Researcher: A loop tyrosine, with an arginine close by on either side, marks the site on our target, a lipocalin-like domain-containing protein from Sphingobacterium.

The target sequence is MTLFAKLISVCFFTIFATSTQDNRLYKRWKVIADKRIFLNLDGTSHGGFKDRVDSIKSDTVFIELFQDGKFKSVDGNGTFTVFGDSIALKLPDGESPFRYKIKDDSLYLSIDNTRDDYIRREVLHAVKI

The starting minibinder is QLTPEEEEEEEDKEDEEEFQREIAEVLEEGEEEGEESEEEVEEQIRKALFRYLMRRMMRKRRR

Predicted complex (target, then binder):
């Protein structure tokens, strides 16, 4: 095998695209509710805290996701990355991965914040426009 | 010493107070500019609400 053939073999790399595509995400989503759930560290309901649900009325807030990895919101634009069942939004204030789930016309974005002895789960409920 | 539930309530109160301050600033500026600014005031209120929701979602520390 010549040196040239060895160099060609070494340079022939296939880069796998491992990013997740979920075409259901590429919509304009109106945020209609914010829910807070408290859990024990094992994921069961925490009976010591009252869960909270806030409905968001009139003059709705929105998040719009585009196939090219850009998003628009009422407060400006940014980028996002999807990986597995998570979506990371890059906002001016920072970046956090949200777990996401789509069911029918609803998008649920959630994030868990672990405290010393409990978990606070925040869930944003949005519907397609 | 506050209980964990009271600490969560205090964090919520801080977020709500900041939101109310932003709203007051927006309303004060809109009052000076008159009716032509109504659409701008509504837009600023929506932005403040979005920022409030994001802050609540992403708050990671107790204080």
């Amino acid at each position: 095998m010549t040196l040239f053939a060895k160099l060609i073999s070494v340079c022939f790399f296939t880069i796998f695209a491992t990013s997740t595509q979920d075409n259901r995400l590429y919509k304009r989503w109106k945020v209609i509710a914010d829910k807070r759930i408290f859990l024990n560290l094992d994921g069961t309901s925490h009976g010591g805290f009252k869960d909270r649900v806030d409905s968001i009325k009139s003059d709705t807030v929105f998040i719009e996701l585009f196939q090219d990895g850009k998003f628009k919101s009422v407060d400006g634009n940014g980028t996002f990355t999807v990986f597995g069942d998570s979506i990371a939004l890059k906002l001016p204030d920072g970046e956090s991965p949200f777990r996401y789930k789509i069911k029918d016309d609803s998008l649920y974005l959630s994030i868990d914040n672990t405290r010393d002895d409990y978990i606070r789960r925040e869930v944003l409920h949005a519907v397609k426009i | 010493q506050l209980t964990p539930e009271e600490e969560e309530e205090e964090e919520d109160k801080e977020d709500e107070e900041e939101f109310q301050r932003e709203i007051a600033e927006v309303l004060e500026e809109g009052e000076e500019e008159g009716e032509e600014s109504e659409e701008e005031v509504e837009e600023q209120i929506r932005k403040a609400l979005f920022r409030y929701l994001m802050r609540r979602m992403m708050r990671k520390r107790r204080r």

How do they fit together?

Modeller: The binder's acidic first helix meets that tyrosine, Y118, and the target's R36, R52, R115 and R120. Its second helix lies across a largely hydrophobic stretch of the target's strands. All structures and binding effects here are computed and would need checking by experiment.

Researcher: What does E8→L/F50→M/R59→Y do?

Modeller: Computed binding goes down, and the variant has no reliable placement. Leucine cannot form binder E8's salt bridges with target R115 and R120, while methionine replaces a ring resting on target V61, I63 and V74. Either could matter, as could the change at binder R59, whose backbone hydrogen-bonds to target N113 and R120.

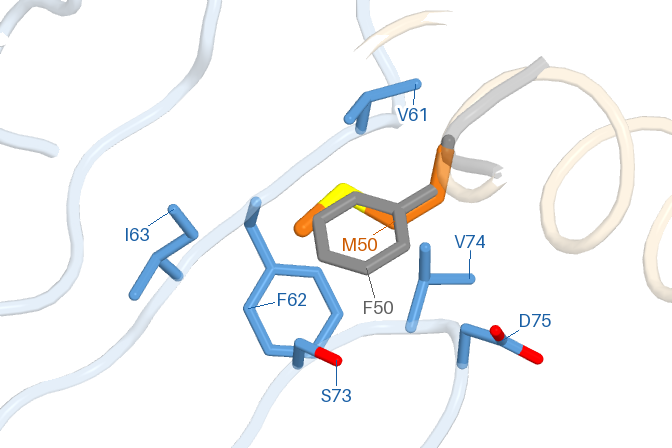
F50→M near target V61, I63 and V74, with the old side chain gray, the new one orange and target residues blue. The close-ups each come from a single predicted structure, whose polar contacts are dashed; the text follows the consensus of the predictions, so the two can differ.

Researcher: And F50→V/L53→M/R56→K/K60→M?

Modeller: It is a far poorer predicted binder, with an uncertain position. Valine may be too small to replace binder F50, and lysine may not reproduce binder R56's salt bridges with target D34 and D54. The effects cannot be separated.

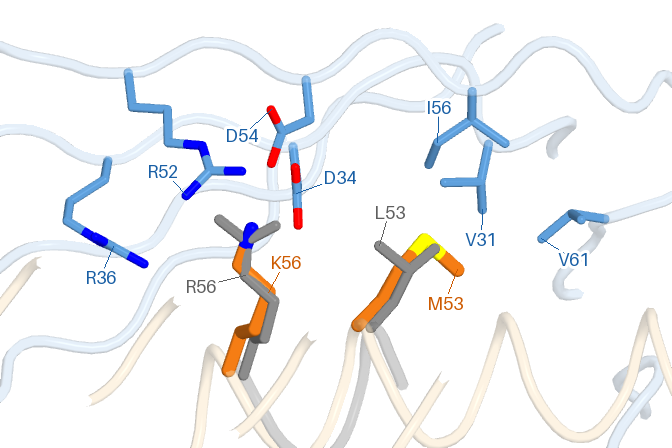
R56→K and L53→M beside target D34, D54 and I56.

Researcher: What about L49→I alone?

Modeller: That is predicted to be neutral. Both side chains lie against target V61, so this spot appears to accept either hydrophobic shape.

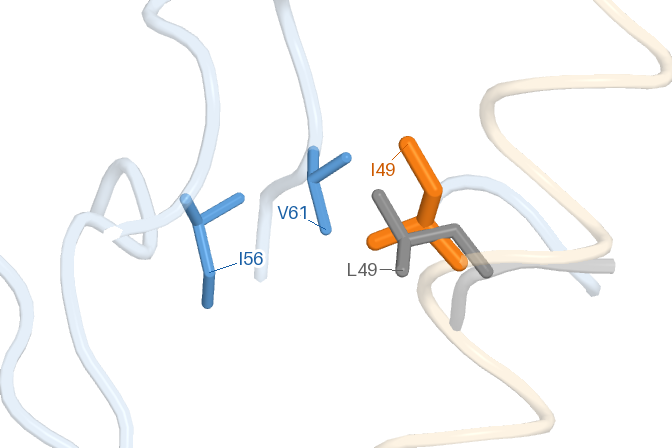
L49→I near target I56 and V61.

Researcher: How does E8→D/L49→I/R59→N fare?

Modeller: It is predicted to be deleterious, and no dependable complex emerges. Since L49→I is neutral alone, suspicion falls on the other mutations. Aspartate keeps binder E8's charge but may be too short to lie against target F38 and Y118.

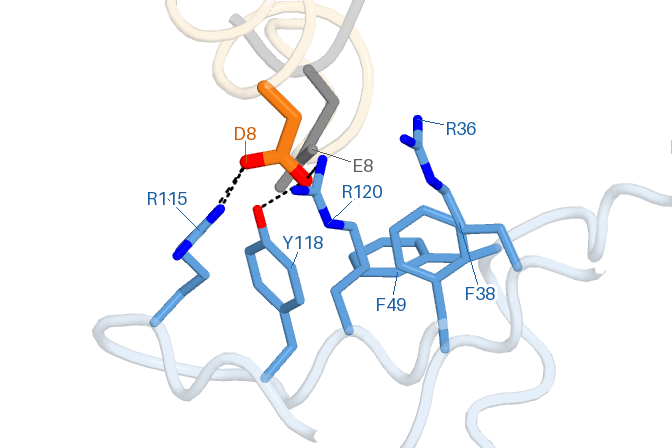
E8→D among target F38, R115, Y118 and R120.

Researcher: And E8→D/R56→K/R61→N?

Modeller: Computed binding goes down, leaving the placement unclear. Binder R61 only grazes the target, so the changes at its salt-bridging E8 and R56 are likelier causes. Preserving charge may not be enough.

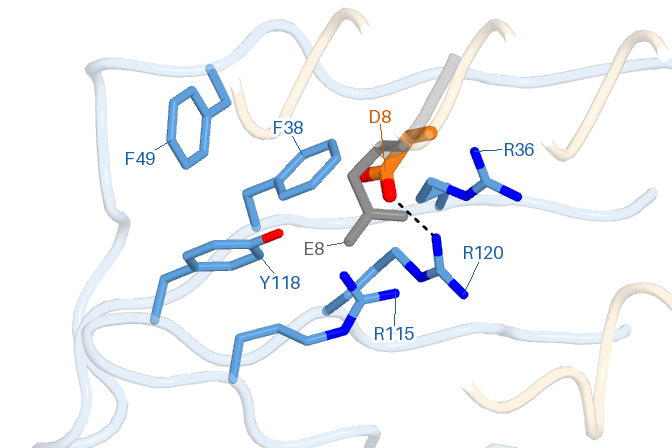
E8→D near target R36, R115 and R120.

Researcher: What happens with P4→F/E5→N/R61→H/R62→Y?

Modeller: The variant is a poorer predicted binder, without a trustworthy structure. In the parent sequence, binder P4 and E5 rest on the target's loop residue F49, and binder R62 pairs with target D116. A bulky ring might crowd that loop, and tyrosine cannot supply the salt bridge.

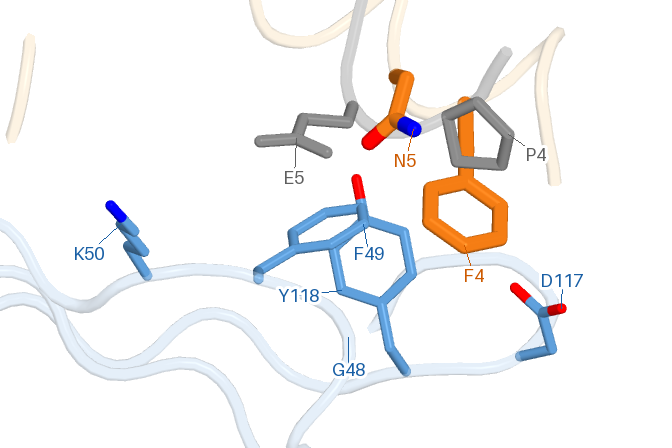
P4→F and E5→N beside target F49 and Y118.

Researcher: And P4→L/E16→L/L53→E/R62→E?

Modeller: These are predicted to be deleterious together. The arrangement is unresolved, but the mutations remove the charge that pairs with target R52, put an acid where leucine meets target I56, and reverse the charge facing target D116.

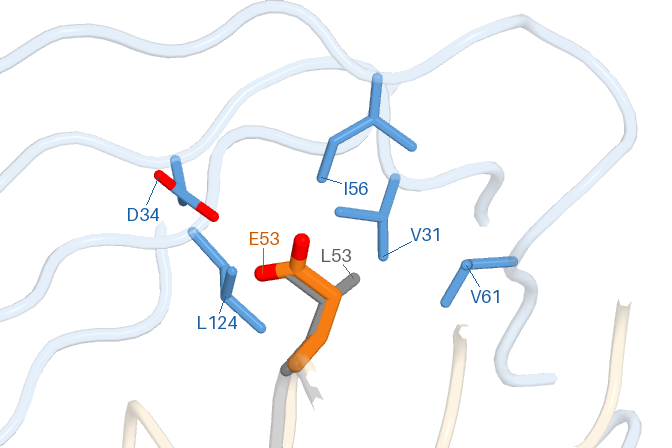
L53→E near target D34, I56 and L124.

Researcher: How about F50→Y/R51→N/R62→W?

Modeller: Computed binding goes down sharply, with no convincing fit. Binder R51 and R62 lose the charges that pair with target D75 and D116, and the added hydroxyl may sit badly in the mostly nonpolar surroundings of binder F50.

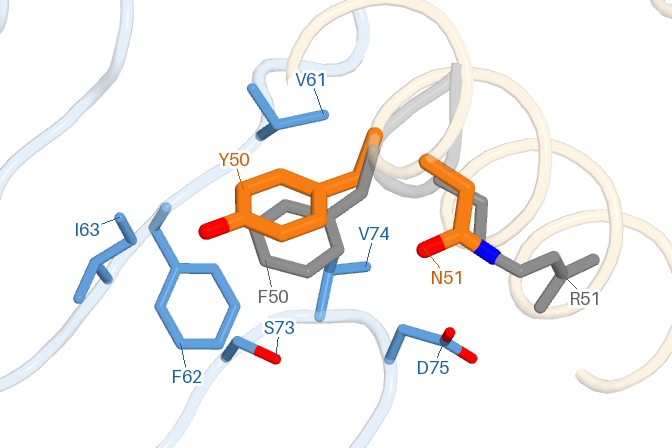
F50→Y and R51→N near target I63, V74 and D75, with the variant overlaid on the earlier design's pose.

Researcher: What does R46→G do?

Modeller: It makes a far better predicted binder and becomes the parent sequence. Arginine only brushes target T60, V61 and V74, as does glycine. Elsewhere, binder L49 now reaches target I56 and binder L53 meets target D34 and L124, although binder R56 loses its bridge to target D54. Removing a long side chain may let the second helix settle more snugly.

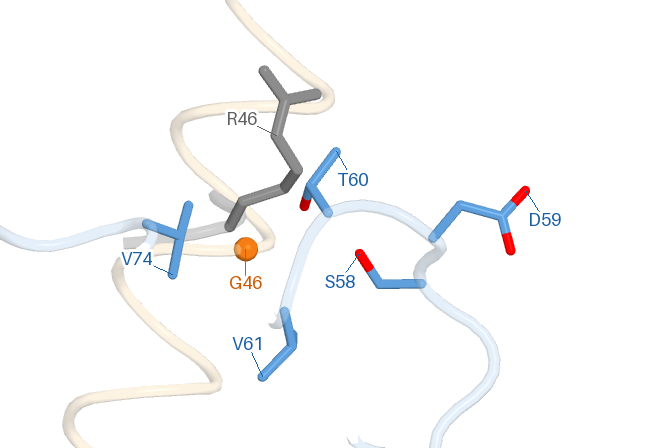
R46→G beside target S58, T60, V61 and V74.

Researcher: And I23→V/L49→I/R61→L?

Modeller: Computed binding goes up, and all three are carried forward. Binder position 23 stays clear of the target, and I49 keeps leucine's contacts with target I56 and V61. Binder L61 newly leans on target R115, where an arginine would bring like charge. That might help, but it is not isolated.

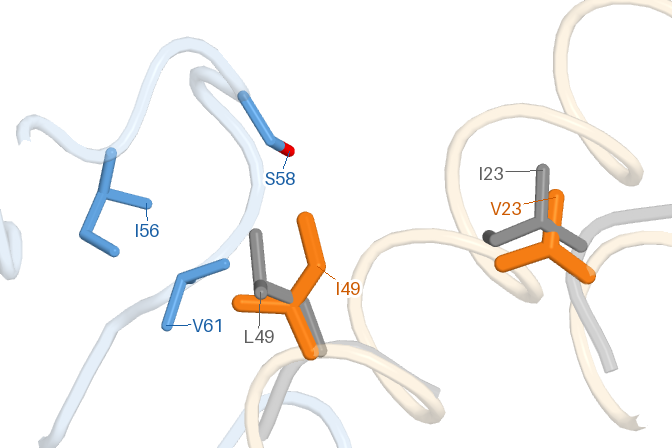
L49→I and I23→V, with target I56, S58 and V61.

Researcher: What about E38→P/V41→I/M58→F/R59→A?

Modeller: The set is predicted to be beneficial and joins the parent sequence. Just beyond the second helix, binder M58 touches target E95 and S96, while phenylalanine also reaches L91 and F98, plausibly covering that hydrophobic patch better. Binder Y52 gains a hydrogen bond to target D54. The other mutated positions make little or no contact, though they could contribute through the binder's shape.

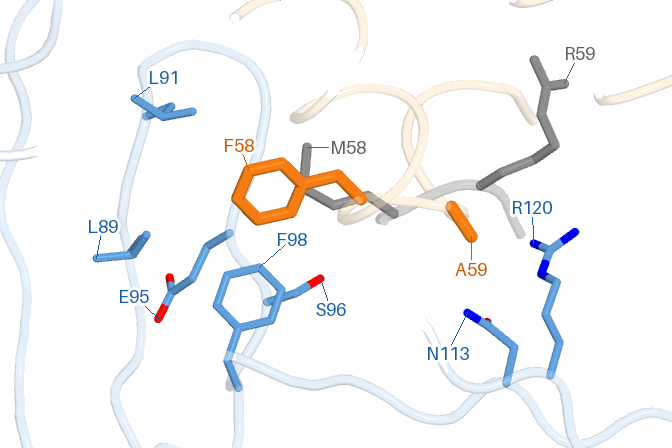
M58→F and R59→A near target L91, F98, N113 and R120.

Researcher: And E5→D/R51→L/L53→Q/F58→Y?

Modeller: This is a much poorer predicted binder, and its position is in doubt. Leucine cannot form binder R51's salt bridge to target D75, while glutamine and tyrosine bring polar groups toward target I56 and F98. Any of these could be costly.

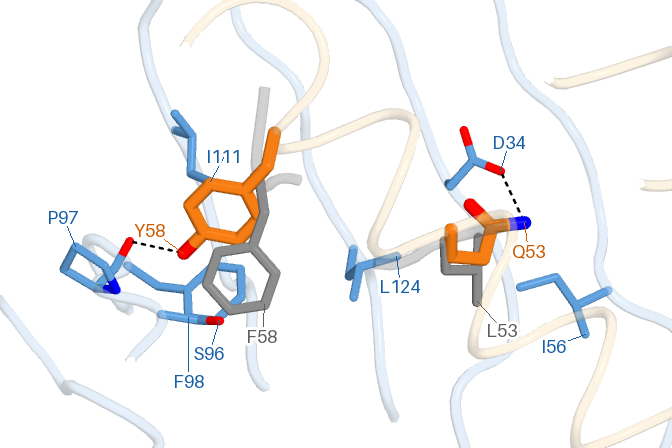
F58→Y and L53→Q near target I56, S96 and F98.

Researcher: How does E11→L/R51→Q/L61→K/R63→H compare?

Modeller: Computed binding goes down. Binder position 11 loses its salt bridge to target R120, and binder Q51 holds target D75 with a hydrogen bond in place of a charge pair. Those losses may outweigh removing binder R63's positive charge from beside target R115.

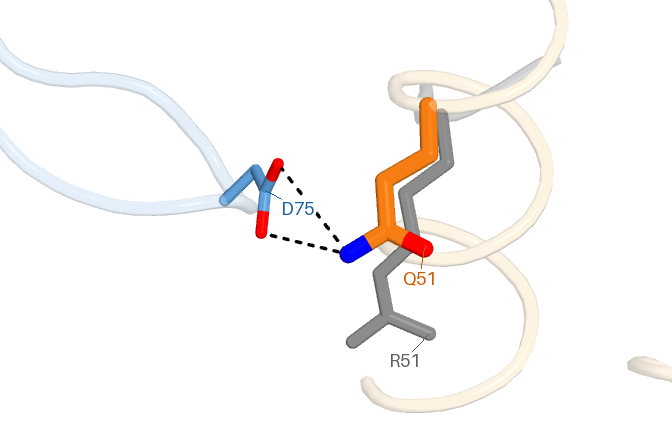
R51→Q beside target D75.

Researcher: And E8→V/E16→D/L53→R/R62→Q?

Modeller: That combination is predicted to be strongly deleterious. Binder V8 touches only target F38, giving up both arginine salt bridges and the hydrogen bond to target Y118. Binder D16 still pairs with target R52 and binder R53 gains a bridge to target D34, apparently too little to compensate.

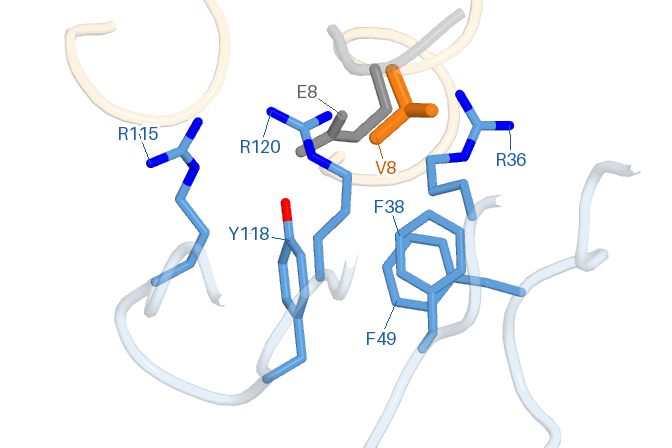
E8→V among target F38, R115, Y118 and R120.

Researcher: What comes of P4→A/E8→D/R62→I?

Modeller: Computed binding goes down steeply. Binder D8 keeps the salt bridges and hydrogen bond but no longer lies against target F38, F49 and Y118, suggesting that glutamate's extra carbon matters. Binder A4 also loses proline's contact with target F49, so the blame may be shared.

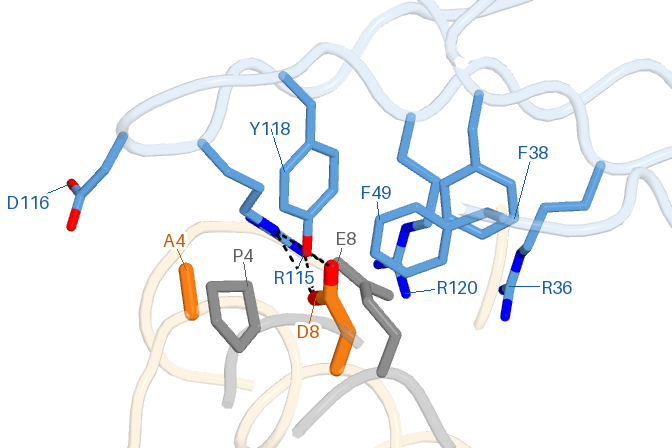
E8→D and P4→A near target F38, F49 and Y118.

Researcher: And E8→R/E11→D/E16→D/E42→K?

Modeller: The result is a far poorer predicted binder. Binder R8 retains only target F38 and cannot pair with the target's arginines. Binder D11 bridges to target R115 and R120, and binder K42 to target D59, yet these do not rescue the variant.

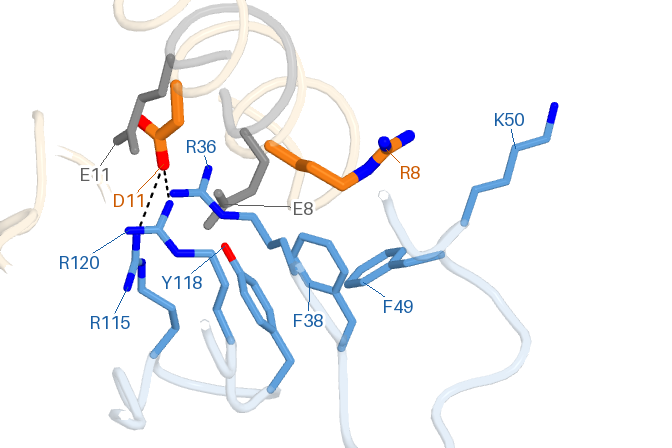
E8→R and E11→D near target F38, R115 and R120.

Researcher: What about E8→P/E16→R/E43→F/R56→I?

Modeller: Together they are predicted to be highly deleterious. Binder P8 keeps the aromatic contacts but loses the polar ones, and binder R16 faces like charge at target R52. Binder I56 forfeits salt bridges to target D34 and E122. Charge pairing seems to matter more than binder F43's new contact with target V74.

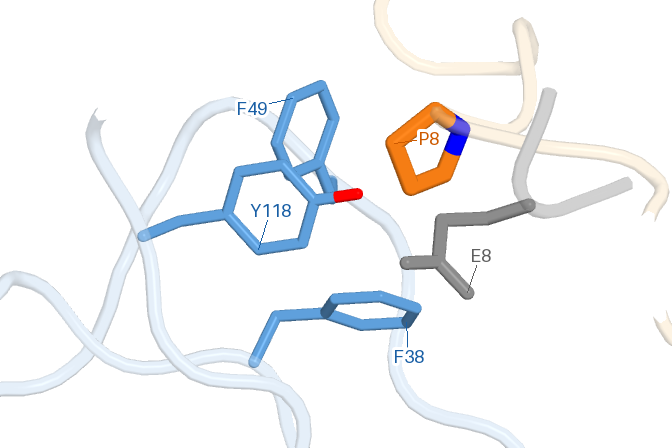
E8→P beside target F38, F49 and Y118, with the old binder overlaid on the new pose.

Researcher: And E11→D/E42→D/F50→Y/F58→I?

Modeller: Computed binding goes down markedly. Binder I58 scarcely reaches the patch that phenylalanine covers, and binder D11 loses the bridge to target R120. Binder Y50 keeps the same neighbours, so the contacts reveal no penalty for its hydroxyl.

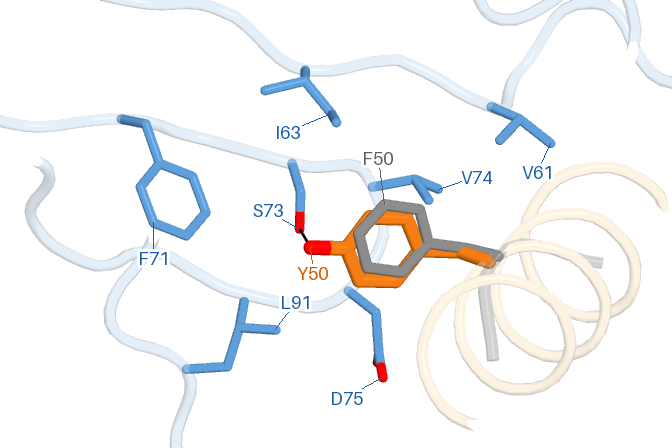
F50→Y among target V61, I63, S73 and V74.

Researcher: Which design comes out best overall?

Modeller: The one carrying I23→V/E38→P/V41→I/R46→G/L49→I/M58→F/R59→A/R61→L is a far better predicted binder than the start, with a confidently modelled interface.

Its sequence is QLTPEEEEEEEDKEDEEEFQREVAEVLEEGEEEGEESPEEIEEQIGKAIFRYLMRRMFAKLRR

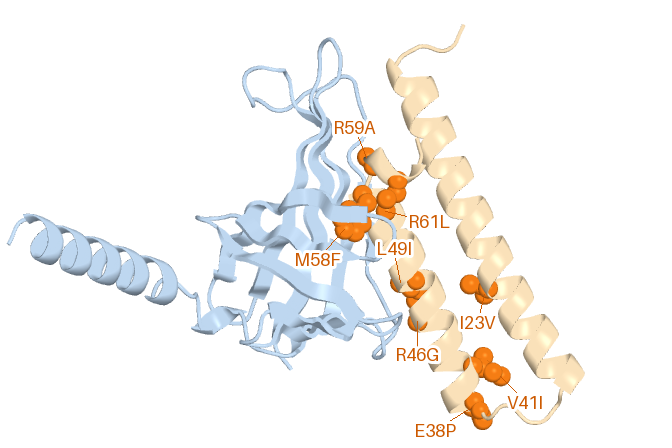
The whole final complex, with the target pale blue, the binder pale orange and side chains that differ from the start as orange spheres.

Researcher: So what does this target want from a binder?

Modeller: The predictions favor acids on the binder's first helix. E8 combines charge for target R115 and R120 with the length to lie against its aromatic rings, while binder E11, D12 and E16 pair with the target's arginines.

Further along the binder, they favor glycine at 46, leucine or isoleucine at 49, and phenylalanine at 50 and 58. Binder L53, M54 and M57 supply more hydrophobic surface, and its R51 and R56 meet target D75, D34 and E122.

They disfavor shortening or neutralizing binder E8, placing positive charge opposite the target's arginines, and shrinking either phenylalanine. Only the effects of R46→G and L49→I are isolated, so the other preferences are inferred from contacts and combined mutations.